Biochemist: The target is a Rieske domain-containing protein from Agrilactobacillus: MADIPLKMGLEVQNGAQSMAIFKLSDTEVYAIGNICPHRQGPLADGMVTGKAVICPLHSWQISLLNGEPLLENAGKAGVPTYETIIEAGKLYVMVD

The starting minibinder is: NSHNYYILEFPVKKDGKNRLLIIIVPKSELKNFAKDIAKVFKRQGLTLLDKEGVPLKKDGDLTEEELVEIFEEVVKEVEAQQ

Structure prediction before any mutation:
């Protein structure tokens, strides 16, 4: 049985950019590109397990730490990651 | 999904580059939003830009107090939408 985290992904659309934000704890947040590199599945709708997200379309696992595919897909194209800061109960995400 | 939080976006300049700052604010933290964000702007060396990518203050950076005033107006607008 897959480990299912308590936190859900948050999709943030910024013009043509789509991001997925995952809060794992009050001190641990990750922001990655939302578009799965395989067939463009929305990662914000995926299942978080450990420090990875499982794409809902074809179950690629993408690392929240660096945006790279894991397991049998290691070494293939990943998604971008974004700098995050947590301060005074707010999340700040810096996007290029 | 904005049930428990607001998503706010601000064009900024940092280290000579135009970037976008996205702020996710729990609804419970909105009361202190303006002061907290103004401090983050000063601590992170951020310059607030308008929609055209031009700094809001022509001669130098906004002070922390000026930033608080701007962000307090943002809070009023956010509260009026809910």
């Amino acid at each position: 049985m897959a480990d299912i985290p308590l936190k859900m992904g948050l999709e943030v659309q910024n013009g043509a950019q789509s991001m997925a934000i995952f809060k794992l704890s009050d001190t641990e947040v990750y922001a990655i590109g939302n578009i799965c590199p395989h067939r463009q599945g929305p990662l914000a709708d995926g299942m978080v397990t450990g420090k990875a997200v499982i794409c809902p379309l074809h179950s690629w696992q993408i690392s929240l730490l660096n945006g790279e595919p894991l397991l049998e897909n290691a070494g293939k194209a990943g998604v971008p990651t974004y700098e995050t800061i947590i301060e005074a109960g707010k999340l700040y995400v810096m996007v290029d | 999904n904005s049930h428990n939080y607001y998503i706010l976006e601000f064009p900024v300049k940092k280290d000579g580059k135009n970037r976008l700052l996205i702020i996710i604010v729990p609804k419970s933290e909105l009361k202190n939003f303006a002061k907290d964000i103004a401090k983050v702007f000063k601590r992170q060396g951020l310059t607030l830009l308008d929609k055209e990518g031009v700094p809001l203050k022509k001669d130098g950076d906004l002070t922390e107090e000026e930033l608080v005033e701007i962000f307090e107006e943002v809070v009023k607008e956010v509260e009026a939408q809910q």

Structural biologist: All structures and binding effects here are computed and would need experimental confirmation.

Biochemist: If the binder's glutamate 29 changes to tryptophan and aspartate 36 to leucine, is weaker binding predicted?

Structural biologist: Yes, predicted binding is far weaker, with no reliable pose. In the parent, our best design so far, Glu29 only grazes the target, but Asp36 packs against target Lys90 and forms a salt bridge that leucine cannot make.

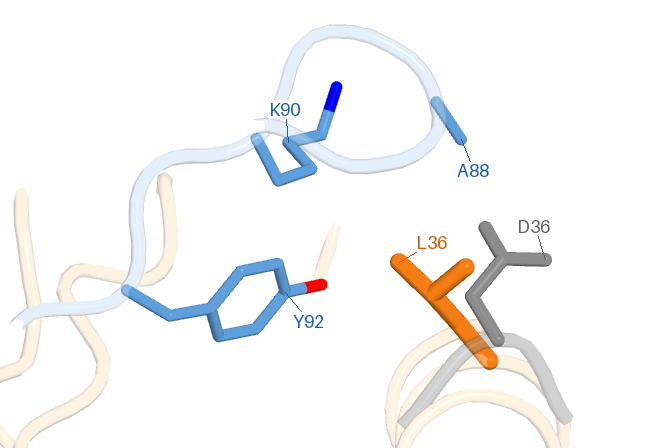
Aspartate 36 to leucine near Ala88, Lys90 and Tyr92, with the old side chain gray, the new orange and target residues blue. In every panel, a dashed line is a polar contact in that particular model; a bond that most other predictions lack is treated as absent in the text.

Biochemist: If I skip asparagine 1 to glutamate with aspartate 36 to alanine, do I miss a better binder?

Structural biologist: No, predicted binding collapses, again without a dependable pose. Asn1 has no stable target contact, so suspicion falls on losing Asp36.

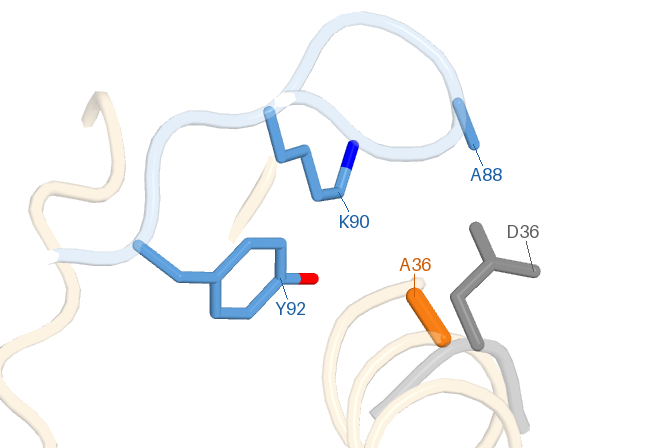
Aspartate 36 to alanine near target Ala88, Lys90 and Tyr92.

Biochemist: Does tyrosine 5 to arginine with aspartate 36 to asparagine help, or is it a liability?

Structural biologist: It's a large predicted liability. Unlike Tyr5, Arg5 engages target Asp3 and Leu10, but Asn36 merely brushes target Lys90 and Tyr92. Asparagine is aspartate's size, so the charge probably matters.

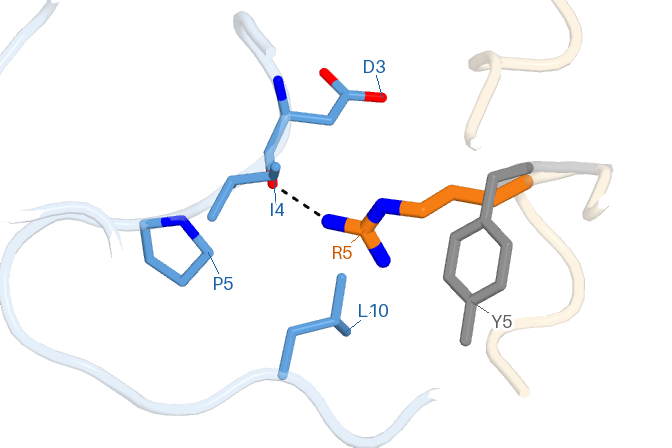
Tyrosine 5 to arginine near target Asp3 and Leu10, with the old binder overlaid on the new pose.

Biochemist: Is isoleucine 7 to leucine with glutamate 29 to alanine favourable or unfavourable?

Structural biologist: Neither; it looks neutral in the predictions. Leu7 preserves the hydrophobic contact with target Val12, and position 29 remains peripheral.

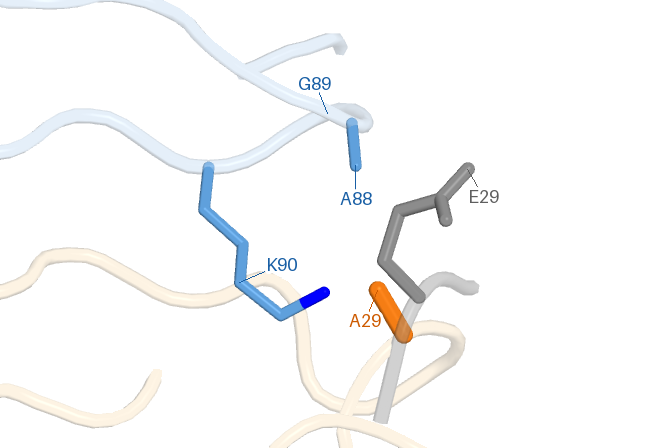
Glutamate 29 to alanine near target Ala88, Gly89 and Lys90.

Biochemist: Does leucine 21 to methionine with valine 40 to threonine gain or lose affinity?

Structural biologist: Predicted affinity hardly moves. Met21 keeps target Tyr92 and adds Met94, while Thr40 hydrogen-bonds to target Glu87 and Tyr92, which valine only packs against. Losses elsewhere, including binder Leu46 against target Met94, may offset this.

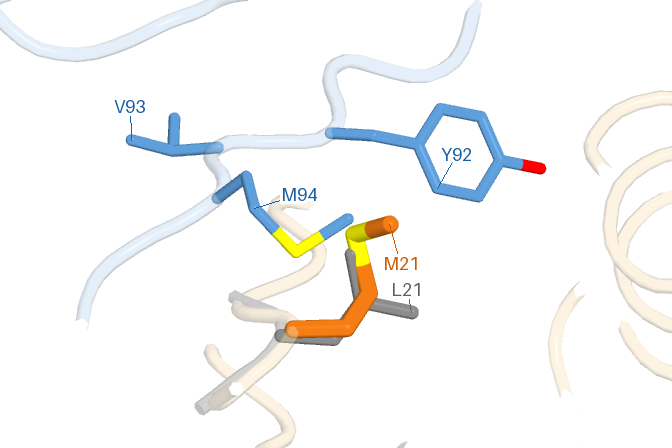
Leucine 21 to methionine near target Tyr92, Val93 and Met94.

Biochemist: With leucine 20 to phenylalanine and aspartate 36 to tyrosine, would the binder hold more firmly?

Structural biologist: No, much less firmly in the model, which finds no convincing pose. Leu20 pairs its backbone with target Val95, and an aromatic ring might disturb that, but losing the Asp36 salt bridge could suffice.

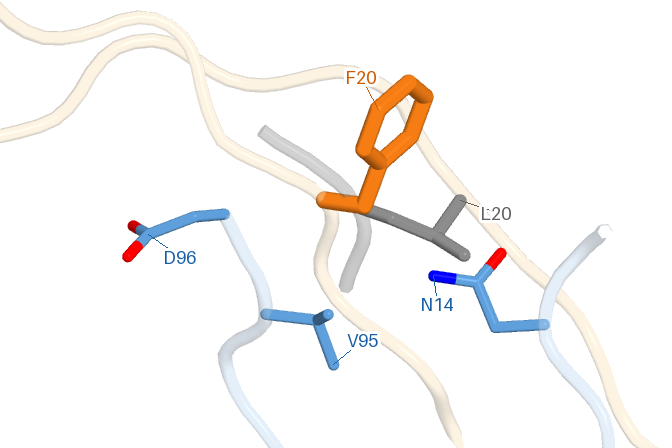
Leucine 20 to phenylalanine near target Asn14, Val95 and Asp96.

Biochemist: Is glutamate 9 to alanine with isoleucine 37 to leucine expected to bind less well than the parent?

Structural biologist: Yes, weaker binding is predicted. Ala9 loses a faint touch on target Gln13 and Asn14, while Leu37 still meets target Tyr92. Neighbouring Asp36 stops packing against target Lys90, which may contribute.

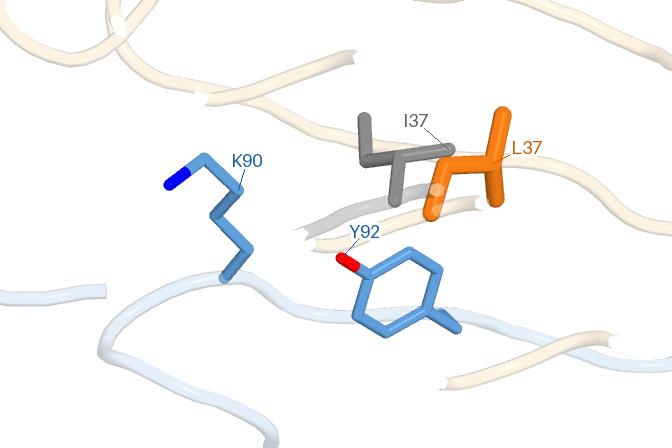
Isoleucine 37 to leucine near target Lys90 and Tyr92.

Biochemist: Would dropping valine 12 to glutamine with leucine 20 to tyrosine cost me a better binder?

Structural biologist: No, computed binding falls steeply, leaving no trustworthy pose. The binder's Val12 normally rests on target Met94. Polar glutamine could spoil that contact, or tyrosine could crowd the strand pairing at target Val95.

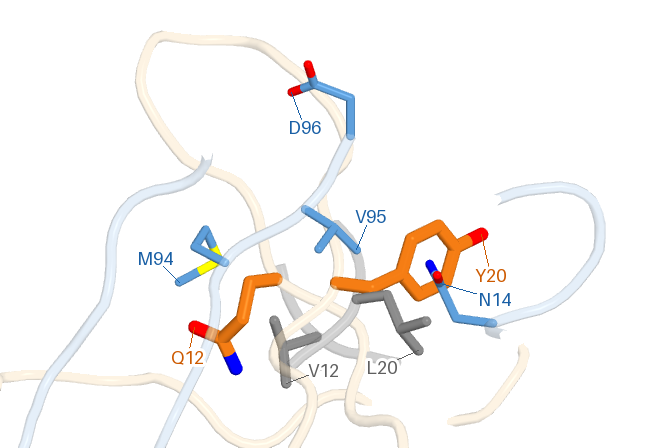
Leucine 20 to tyrosine and valine 12 to glutamine near target Asn14, Met94, Val95 and Asp96.

Biochemist: Is isoleucine 22 to serine with isoleucine 23 to leucine an improvement or a liability?

Structural biologist: A severe liability, by prediction. Ser22 keeps the backbone bond to target Val93 and hydrogen-bonds to Asn14, but gives up packing on target Val12 and Val95. Leu23 still contacts target Tyr92, so the lost hydrophobic bulk at 22 seems the likelier cause.

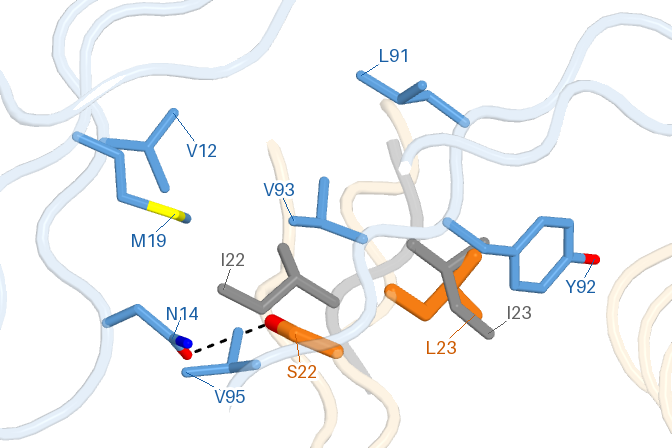
Isoleucine 22 to serine and isoleucine 23 to leucine near target Val12, Asn14, Tyr92, Val93 and Val95.

Biochemist: Is lysine 14 to asparagine with aspartate 36 to glutamate favourable for binding?

Structural biologist: It's predicted to be unfavourable. Binder position 14 skims target Met94 either way. Glu36 retains the salt bridge to target Lys90 but not the packing, suggesting that length matters alongside charge.

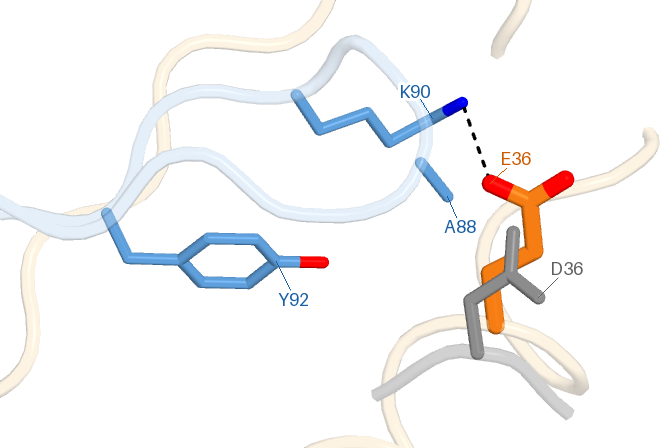
Aspartate 36 to glutamate near target Ala88, Lys90 and Tyr92.

Biochemist: Tell me whether leucine 20 to histidine with leucine 21 to glutamine gains or loses affinity.

Structural biologist: It gains predicted affinity and becomes the parent. His20 maintains the backbone pairing with target Val95. Gln21 keeps target Tyr92, adds Met94 and hydrogen-bonds to the target's Val93 backbone. That may secure the paired strands, though neither substitution is assessed alone.

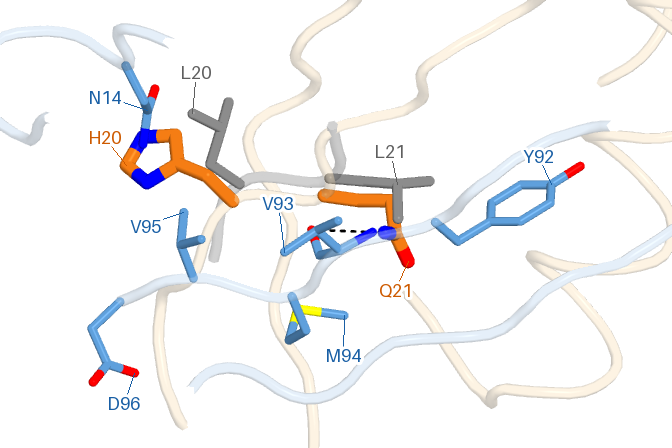
Leucine 20 to histidine and leucine 21 to glutamine near target Tyr92, Val93, Met94 and Val95.

Biochemist: Would tyrosine 5 to glutamine with isoleucine 23 to glutamate tighten the grip?

Structural biologist: No, the modelled grip is far looser. Position 5 leaves target Leu10, its contact in this parent, for target Asp3. Glu23 still meets target Tyr92, but binder Gln21 and Ile24 lose hydrogen bonds to the target's backbone. Perhaps a charge here unsettles the strand pairing.

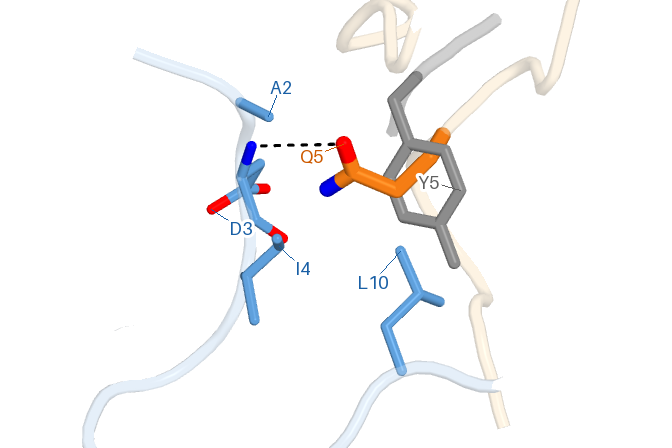
Tyrosine 5 to glutamine near target Asp3 and Leu10.

Biochemist: For glutamate 9 to valine with arginine 43 to methionine, is weaker binding predicted?

Structural biologist: No, comparable binding is expected. Val9 only brushes target Asn14, where Glu9 now packs, and Met43 forfeits the salt bridge to target Glu87. That bridge seems dispensable, unless gains elsewhere compensate.

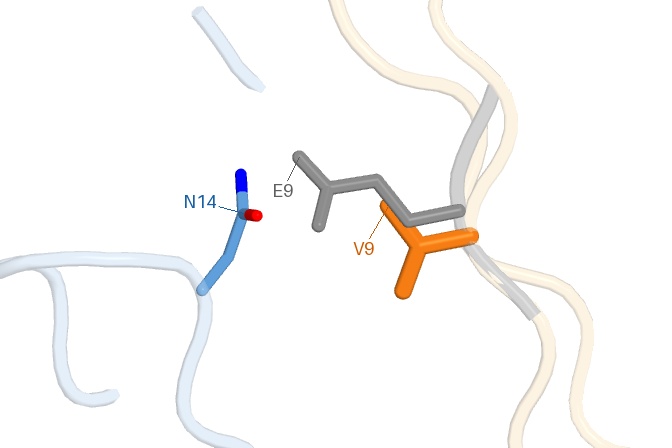
Glutamate 9 to valine near target Asn14.

Biochemist: Suppose I leave out isoleucine 23 to phenylalanine with glutamate 29 to aspartate. Am I missing a better binder?

Structural biologist: No, predicted binding drops sharply, and no credible pose emerges. Phenylalanine may be too bulky where Ile23 meets target Tyr92, though the change at 29, near target Lys90, clouds the attribution.

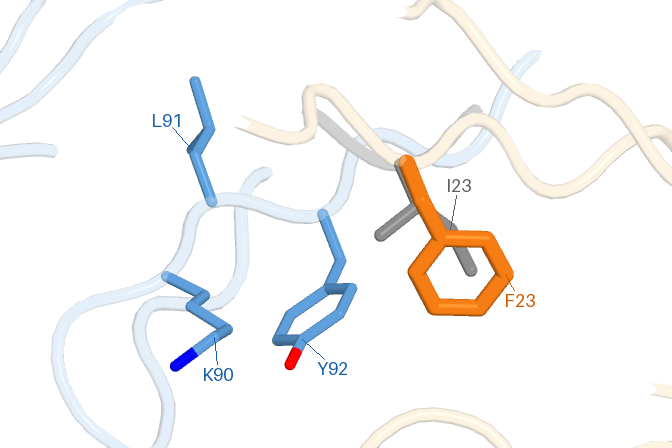
Isoleucine 23 to phenylalanine near target Lys90, Leu91 and Tyr92.

Biochemist: Does glutamate 9 to isoleucine with isoleucine 37 to threonine help or hurt?

Structural biologist: It improves computed binding, and both substitutions enter the parent. Ile9 packs on target Asn14, as glutamate does. Thr37 keeps the contact with target Tyr92, and its hydroxyl adds a hydrogen bond. Binder His20 also gains one to target Asn14, so the credit may be shared.

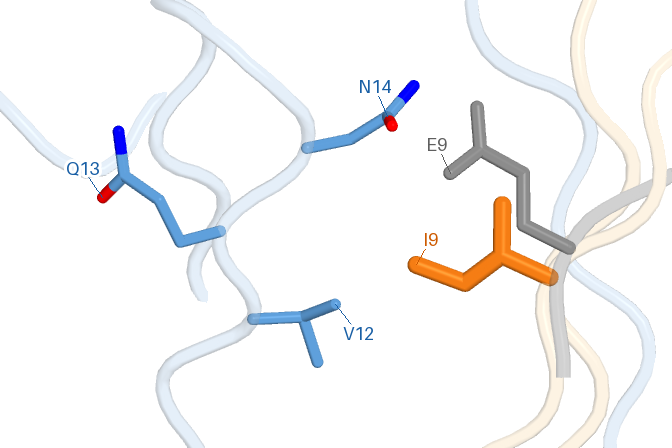
Glutamate 9 to isoleucine near target Val12, Gln13 and Asn14.

Biochemist: Favourable or unfavourable: tyrosine 5 to phenylalanine with glutamine 44 to leucine?

Structural biologist: The prediction is neutral. Position 5 still packs on target Leu10 and position 44 on target Ile85, so neither polar group appears essential.

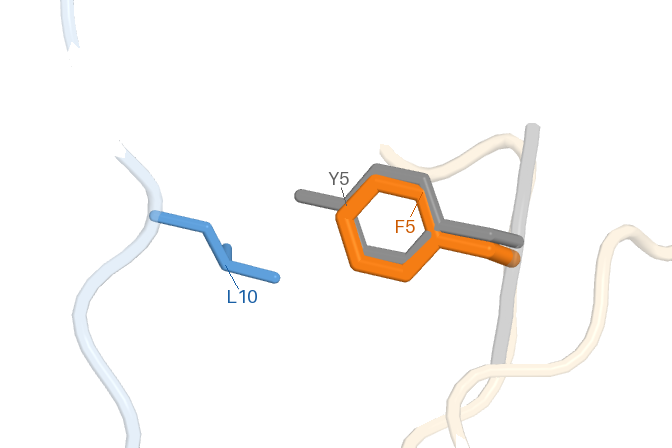
Tyrosine 5 to phenylalanine near target Leu10.

Biochemist: Does glutamine 21 to tyrosine with glutamate 29 to aspartate gain or lose affinity?

Structural biologist: Neither; predicted affinity is about the same. Tyr21 keeps target Tyr92 and Met94, trading the hydrogen bond to Val93 for packing. Asp29 preserves the salt bridge that Glu29 now makes with target Lys90. Its tolerance here points toward Phe23 in the earlier collapse.

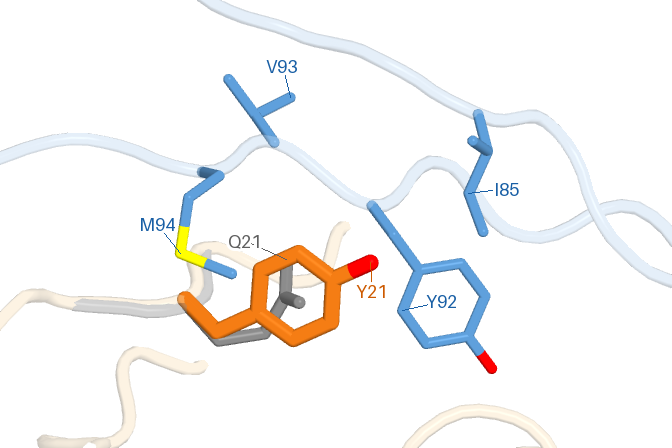
Glutamine 21 to tyrosine near target Tyr92, Val93 and Met94.

Biochemist: Which design comes out best?

Structural biologist: The one carrying Ile9, His20, Gln21 and Thr37, predicted to bind far better than the start: NSHNYYILIFPVKKDGKNRHQIIIVPKSELKNFAKDTAKVFKRQGLTLLDKEGVPLKKDGDLTEEELVEIFEEVVKEVEAQQ

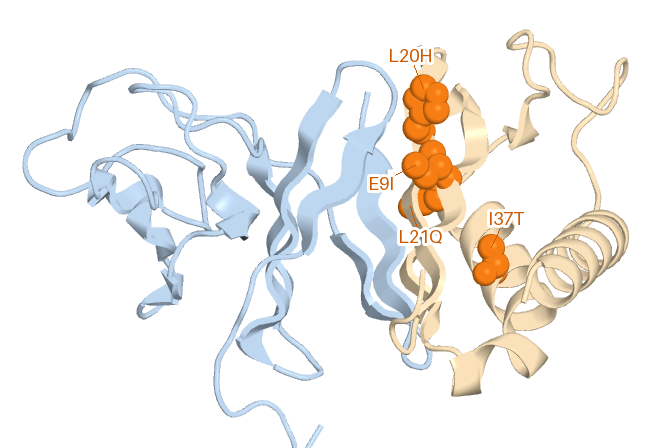
The final complex, with the target pale blue, the binder pale orange and substituted side chains as orange spheres.

Biochemist: What does this target want from a binder?

Structural biologist: The predictions favour a strand whose positions 20, 22 and 24 pair with the backbone of target Val95, Val93 and Leu91. Isoleucines at 22 and 24 supply hydrophobic packing, supported by binder Ile7 and Val12. Histidine suits 20, beside target Asn14, and glutamine or tyrosine at 21 spans target Tyr92 and Met94.

From the binder's helix, they favour a short acidic residue at 36 against target Lys90, and a small hydrogen-bonding one at 37 against target Tyr92. Positions 29, 43 and 44 seem more forgiving.

Although substitutions always come in pairs, the predictions argue against replacing Asp36, making 22 small and polar, or putting glutamate or phenylalanine at 23 and, less certainly, phenylalanine or tyrosine at 20.